# Fitting a minibinder to a cupin domain, substitution by substitution

The surface this binder covered was a stretch of β-strand and the loops around it, where prolines and other nonpolar side chains sat beside a few charges. It belongs to an (S)-ureidoglycine aminohydrolase cupin domain-containing protein from Alphaproteobacteria, and the sequence may represent just one domain.

Target: MYKVTDADLDQAPDLEFPFHPGSRFRAVNTGIDEPAAQINFEDFVKGQAITWTMPHDEVQYVVSGCAQITYHLPPLMQESATVVAGPGCVYLLPQGARIVWTVLSDEPFRHLCICWPNPAYPIPLAASVDGKKKQDQGTTL

Starting design, a helical minibinder of 78 residues: DDDAEERARFYRRYEEYVEFQAARKYLLQLVRDARRDPDKPITDRQVKAIRALHKKYGDESDSLRELFEELFRRLRRQ

In silico complex, binder last:
């Protein structure tokens, strides 16, 4: 059994979100990899709003921070809605939805992401899991 | 920068593809539901969605034509 917490994001490098120059986000893979889904922790920092058209279904559970989420849901993509999400919120981002995250908090907007079908994004394995896998293989590097 | 513009064009085509697949999935599900339960009416919100998707894709996609034709036949009976 692998245990990963959102604190593994603290050790992840800052990345730039696709097509958003100057944006900052972090992501780690939990090592809970099933053929059906990918499970990651992720956070966004206050700054440029991030727009993404969902290539898959995704559930996000908010761990910390706060964001305004503007969304356009299929099939009526001209209609939009806005919610504010904070810790303890869960929501579904269905395939084809256009989502805009605007981080409102000074602390990162941090969430658990469950994506399906598994998109196989090359998200680095959380350091806490990677070290354990190396020890179980009997290799010390 | 040629690389930045090329990535932007790829992203726009990718967005269009994903939106089209979501529309197809929705229409397929409506057709399947209507076939499974013929007496259940298509709701007003579903009608709004069908018409909006037809406005966007009705003349541009052969792959959706049969789905729209079946749904419109259903609506006329309703």
């Amino acid at each position: 059994m692998y245990k990963v917490t959102d604190a593994d994001l603290d050790q992840a490098p800052d990345l730039e979100f696709p097509f958003h120059p100057g944006s900052r986000f972090r992501a780690v893979n939990t090592g809970i990899d099933e053929p059906a889904a990918q499970i990651n922790f992720e956070d966004f920092v206050k700054g440029q709003a991030i727009t993404w058209t969902m290539p898959h279904d995704e559930v996000q559970y908010v761990v910390s921070g706060c964001a305004q989420i503007t969304y356009h849901l299929p099939p009526l993509m001209q209609e939009s809605a806005t919610v504010v999400a904070g810790p303890g919120c869960v929501y579904l981002l269905p395939q084809g939805a256009r989502i805009v995250w605007t981080v409102l908090s000074d602390e990162p907007f941090r969430h658990l992401c469950i994506c399906w079908p598994n998109p196989a994004y090359p998200i680095p394995l959380a350091a806490s899991v990677d070290g354990k896998k190396k020890q179980d293989q009997g290799t010390t590097l | 920068d040629d690389d930045a513009e090329e990535r932007a064009r790829f992203y726009r085509r990718y967005e269009e593809y994903v939106e089209f697949q979501a529309a197809r999935k929705y229409l397929l599900q409506l057709v399947r539901d209507a076939r499974r339960d013929p007496d259940k009416p298509i709701t007003d919100r579903q009608v709004k969605a069908i018409r909006a998707l037809h406005k966007k894709y009705g003349d541009e996609s052969d792959s959706l034509r049969e789905l729209f034709e079946e749904l419109f036949r259903r609506l006329r009976r309703q």

Every structure and every change in binding here was computed, not measured.

At the start, the binder's first helix ran past the target's F19, T53, P55 and R98 to P74 and P75. Its second helix covered the target's P75, L76 and E79. A script chose the substitutions, all in the binder, and each variant was compared with the best design so far.

## Round 1: R7Y

After R7Y, the binder was predicted to bind about as before. R7, in the first helix, had no steady contact with the target, so there may have been little to lose. The tyrosine variant could not be placed with confidence, and the starting design stayed.

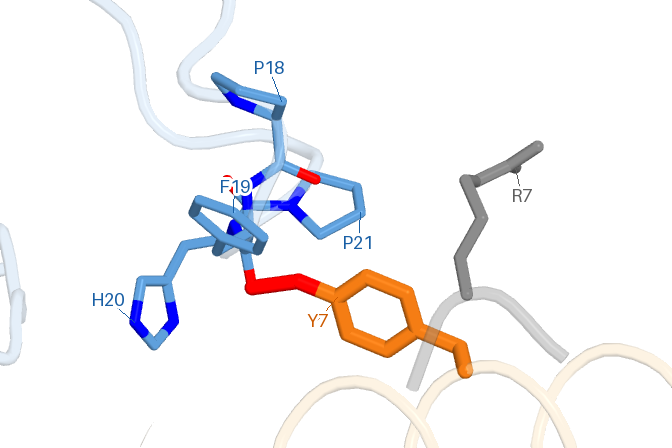
R7Y near the target's F19 and H20, with the old side chain gray, the new one orange and target residues blue. The close-ups each come from a single predicted structure, whose polar contacts are dashed; the text follows the consensus of the predictions, so the two can differ.

## Round 2: Y11F

On a quick computed pass, Y11F seemed to hurt binding. In the first helix, Y11 had packed against the target's F19 and hydrogen-bonded to the backbone of T53. Phenylalanine keeps the ring but lacks the hydroxyl, which suggests that the polar tip mattered, although the variant's position was uncertain.

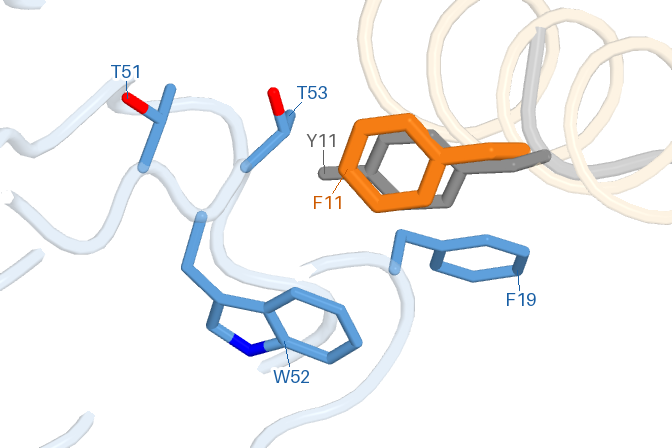
Y11F laid onto the earlier pose, beside the target's F19 and T53.

## Round 3: A49R

When introduced into this binder, A49R was predicted to impair binding. A49, in the second helix, had nestled against the target's P75 and L76. No reliable arrangement emerged with arginine, whose long, charged side chain was probably a poor fit for that close, nonpolar spot.

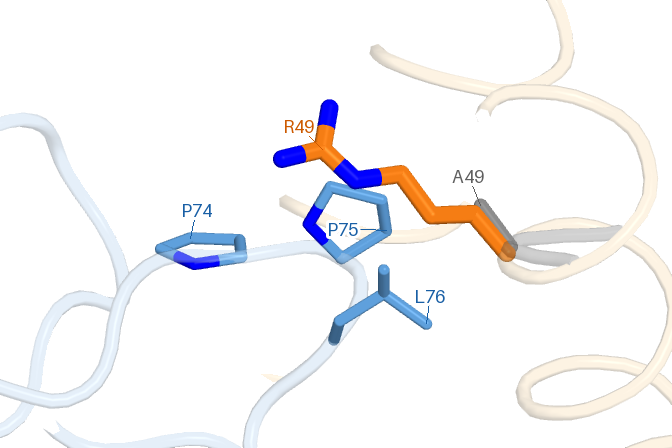
A49R overlaid on the earlier pose, with the target's P74, P75 and L76.

## Round 4: E15R and K48H

In the variant with E15R and K48H, predicted recognition of the target was poorer. The binder's E15 had packed against and hydrogen-bonded to the target's T53, and formed a salt bridge with R98. Its K48 had touched the target's L76 and paired with E79.

Arginine would face a like charge, while histidine is shorter than lysine and mostly neutral. Either could have done the damage, and no trustworthy pose emerged to help tell.

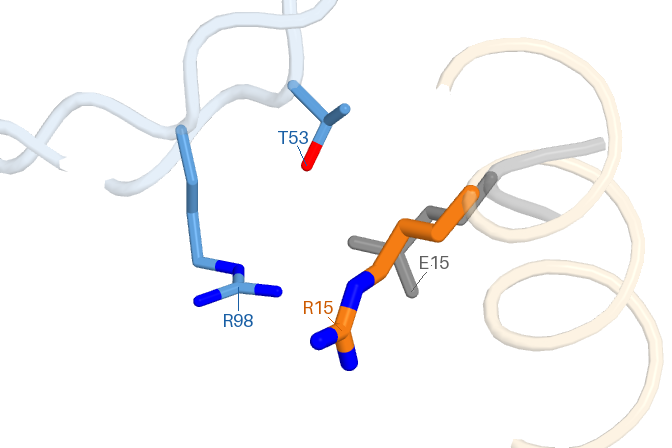
E15R with the target's T53 and R98.

## Round 5: A22G

After A22G, the binder was predicted to bind more loosely. A22, in the first helix, had rested on the target's P74. Glycine removes that methyl group and tends to make helices less stable. Either might have mattered in this sequence, but the variant's contacts were unresolved.

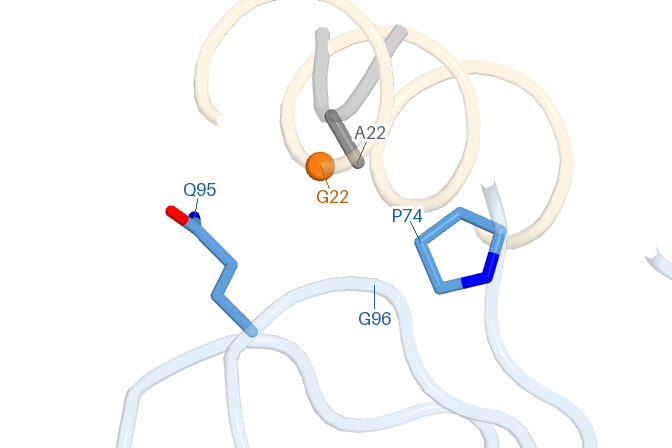
A22G near the target's P74, Q95 and G96.

## Round 6: E19P

A first computed look at E19P suggested weaker binding. The binder's E19 had only grazed the target's M77 and R98, and the variant found no convincing placement. Proline cannot donate the backbone hydrogen bond a helix needs, so it may have distorted the first helix amid its contacts.

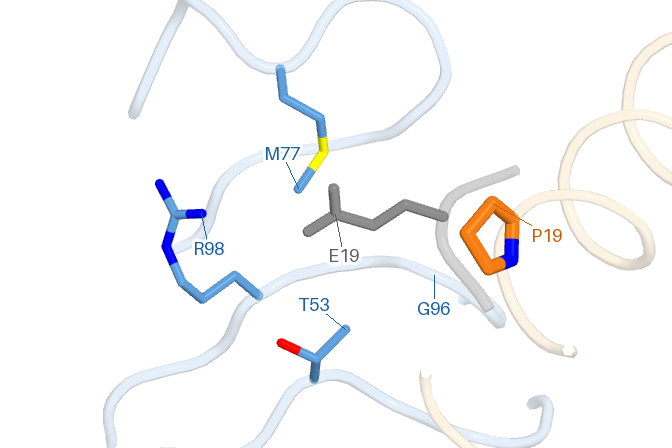
E19P with the target's T53, M77 and R98.

## Round 7: R45A

Putting R45A into the binder impaired its modelled binding. From the second helix, R45 had lain against the target's L76 and made a salt bridge with E79. Alanine has neither the reach nor the charge for that job, a plausible explanation even without a dependable model of the variant complex.

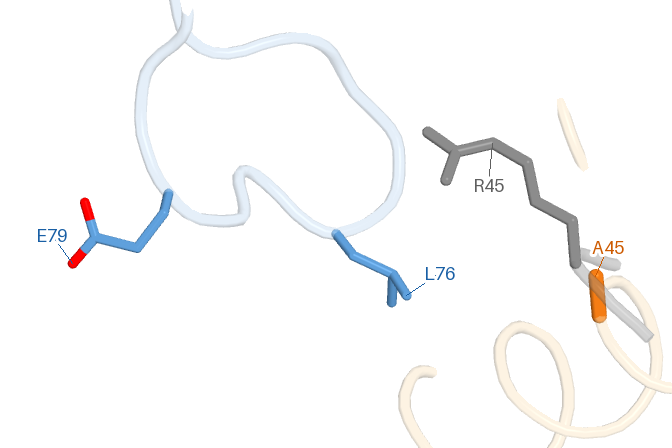
R45A beside the target's L76 and E79.

## Round 8: Y26M

In the Y26M variant, computed recognition of the target was poorer. Y26, in the first helix, had packed against the target's P75. Aromatic faces pair well with proline rings, and flexible methionine may have been an inadequate replacement. Where this variant sat remained unclear.

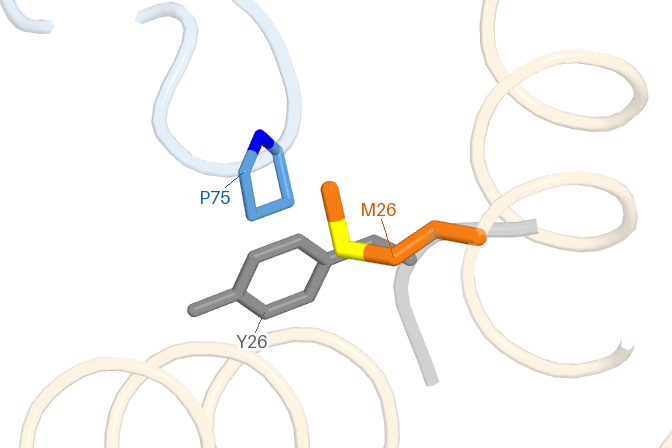
Y26M next to the target's P75.

## Round 9: R45N

After R45N, the binder was expected to bind more loosely. Asparagine is polar, but short and uncharged, so it probably could not replace arginine against the target's L76 and E79. Like alanine here, it left the docking uncertain. The starting design was still the best design so far.

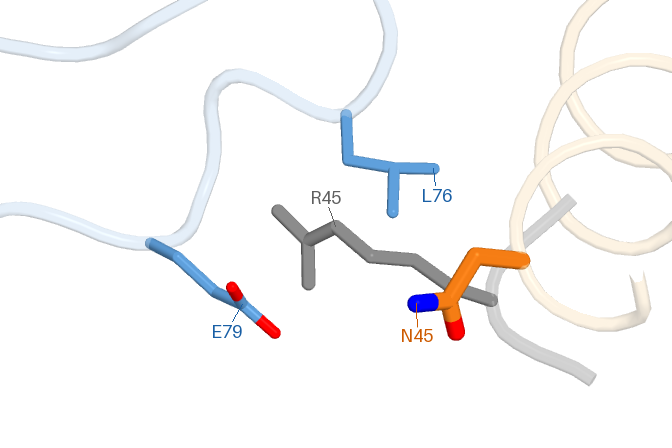
R45N with the target's L76 and E79.

## Round 10: V18Q

On a quick computed pass, V18Q seemed to help binding. V18, in the first helix, had packed against the target's T53 and P55. Glutamine preserved that packing and added a hydrogen bond to the target's Q95. Elsewhere, the binder's E19 settled against M77, and its K25 also hydrogen-bonded to Q95.

Glutamine probably suited the site because its carbon stem could pack while its amide reached a polar partner. V18Q was carried forward.

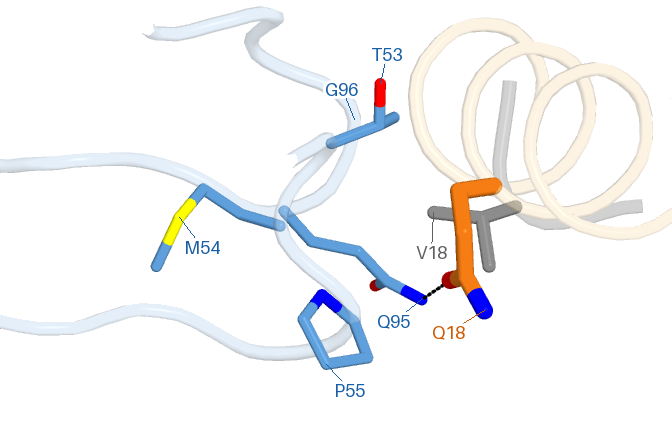
V18Q among the target's T53, P55 and Q95.

## Round 11: A22G and E66A

When introduced together, A22G and E66A improved predicted binding. Where the binder's A22 had packed on the target's P74, glycine only brushed P74 and Q95. Position 66, in the third helix, made no steady target contact before or after. The binder's Q21 and K25 gained packing against Q95, while its Y11 lost the hydrogen bond to the T53 backbone.

A smaller residue at 22 may have let the helix settle toward Q95. Yet A22G alone had fared worse in round 5, before V18Q, and E66A was never tried alone, so neither could take the credit. Both were kept.

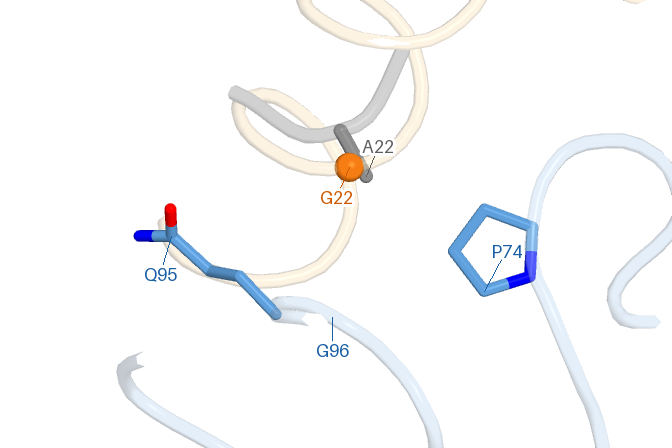
A22G with the target's P74, Q95 and G96.

## Round 12: E15Q and E19D

In the variant carrying E15Q and E19D, predicted recognition of the target was far poorer. The binder's E15 had been packing against and hydrogen-bonding to the target's T53, while E19 lay against M77. One substitution removed a charge and the other shortened a side chain. No credible pose resulted, and the loss could not be assigned to either.

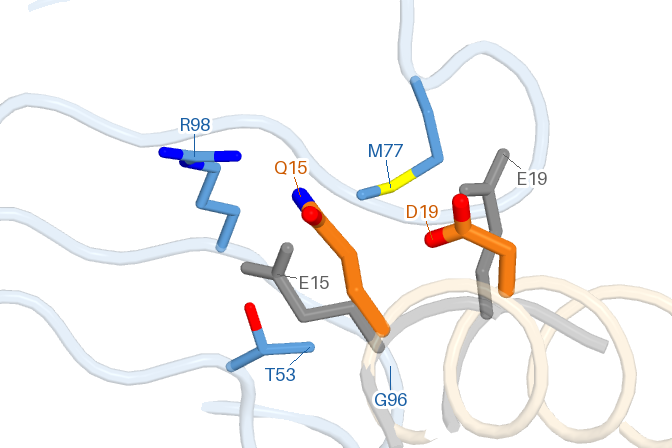
E15Q and E19D laid onto the earlier pose, near the target's T53, M77 and R98.

## Round 13: E15D

After E15D, the binder was predicted to bind less tightly. Aspartate retained the hydrogen bond to the target's T53 and made a salt bridge with R98, but lacked glutamate's packing on T53. The binder's Y11 also lost its packing against the target's H20, as did its A49 against L76. The shorter side chain may have shifted the binder, costing more than the salt bridge repaid.

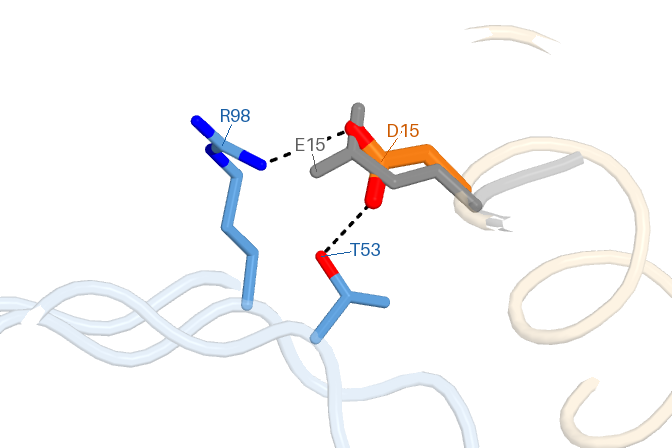
E15D beside the target's T53 and R98.

## Round 14: K25L and L53R

A first computed look at K25L with L53R suggested much weaker binding. The binder's K25 had formed a salt bridge with the target's D57, besides packing against and hydrogen-bonding to Q95. Its L53, in the second helix, had leaned on the target's P75.

The pair put a nonpolar residue at a polar site and a charge at a nonpolar one. Either mismatch could have been responsible, and the variant could not be reliably positioned.

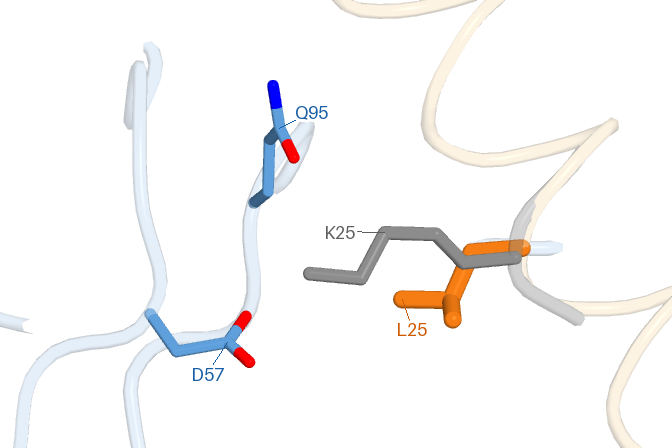
K25L overlaid on the earlier pose, with the target's D57 and Q95.

## Round 15: E19N and R45N

Introducing E19N and R45N severely impaired modelled binding. The binder's E19 had packed against the target's M77, and its R45 had paired with E79. Both became shorter and neutral, and the binding arrangement was left in doubt. R45N had already fared worse alone, so it probably contributed, but the share due to E19N was unknown.

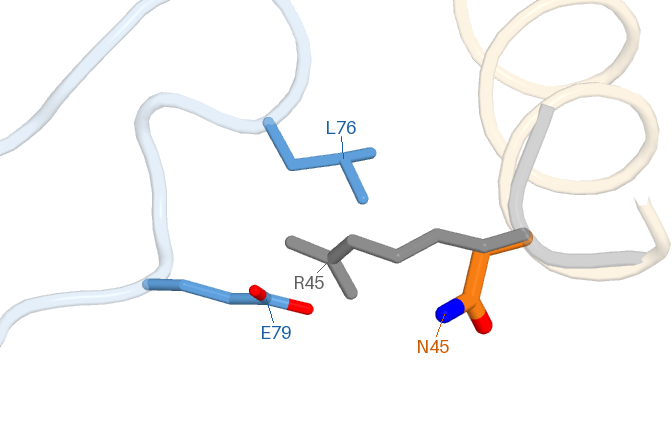
R45N laid onto the earlier pose, by the target's L76 and E79.

## Round 16: Q18D

In the Q18D variant, computed recognition of the target was much poorer. The binder's Q18 had packed against the target's T53 and P55 and hydrogen-bonded to Q95. Aspartate gave no clear pose. It was probably too short to do both jobs, and would bring a charge to a surface that had accepted neutral valine and glutamine.

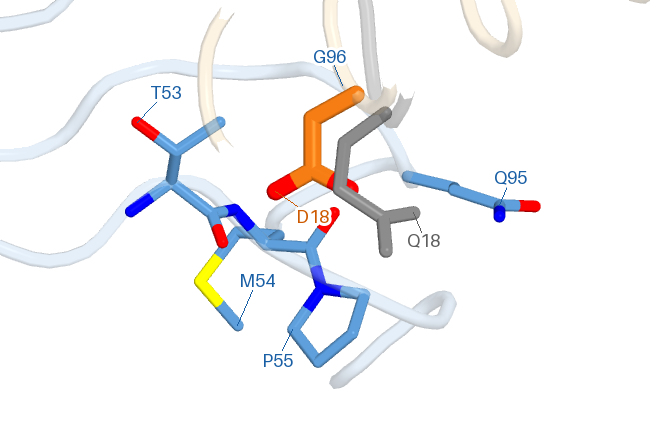
Q18D overlaid on the earlier pose, among the target's T53, P55 and Q95.

## Round 17: Y26W

After Y26W, the binder was expected to bind tighter. Tryptophan packed against the target's P75, just as tyrosine had, so no new partner explained the gain. Its broader ring system may have covered the proline better, which would also fit methionine's poorer showing. Y26W was kept.

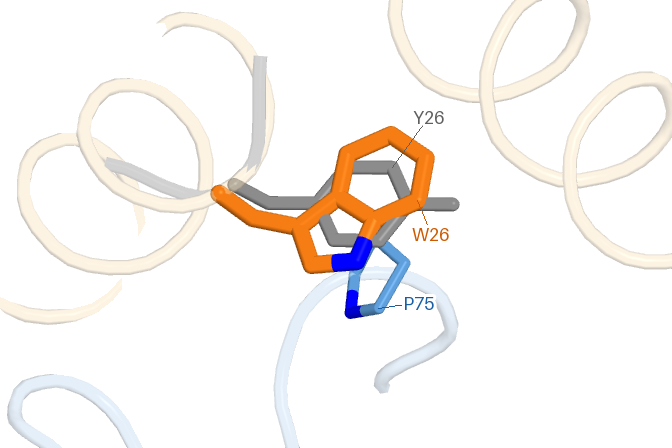
Y26W against the target's P75.

## What this target wants from a binder

The best design overall carried V18Q, A22G, E66A and Y26W. It was predicted to bind far better than the starting design, with a confidently modelled interface.

Final design: DDDAEERARFYRRYEEYQEFQGARKWLLQLVRDARRDPDKPITDRQVKAIRALHKKYGDESDSLRALFEELFRRLRRQ

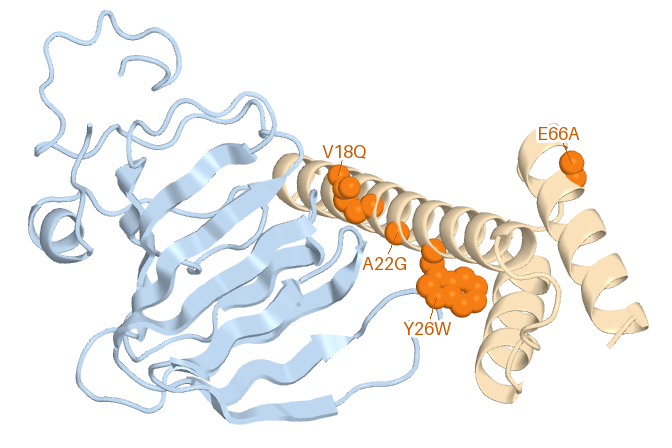
The final complex, with the target pale blue, the binder pale orange and side chains that differ from the start as orange spheres.

At one end of the interface, the predictions favored aromatic residues. The binder's F10 and Y11 packed against the target's F19, with Y11 also hydrogen-bonding to H20. The binder's Y14, never varied, packed against the target's T53 and P55 and hydrogen-bonded to W52 and the T53 backbone.

In the middle, they favored long polar side chains that could also pack: binder E15 on target T53, Q18 spanning T53, P55 and Q95, E19 on M77, Q21 on Q95, and K25 reaching D57 and Q95. Glycine at binder position 22 was favored only alongside V18Q and E66A.

Around the target's P75 and L76, the preferred design offered nonpolar residues: a broad aromatic at 26, a small alanine at 49 and leucine at 53. Long, positive R45 and K48 met the target's E79, though K48 and L53, like K25, were changed only in pairs.

The predictions argued against removing the hydroxyl from the binder's Y11, placing short aspartate at 15 or 18, putting proline at 19, giving up the ring at 26, crowding 49 with arginine, or trading R45 for something short and neutral.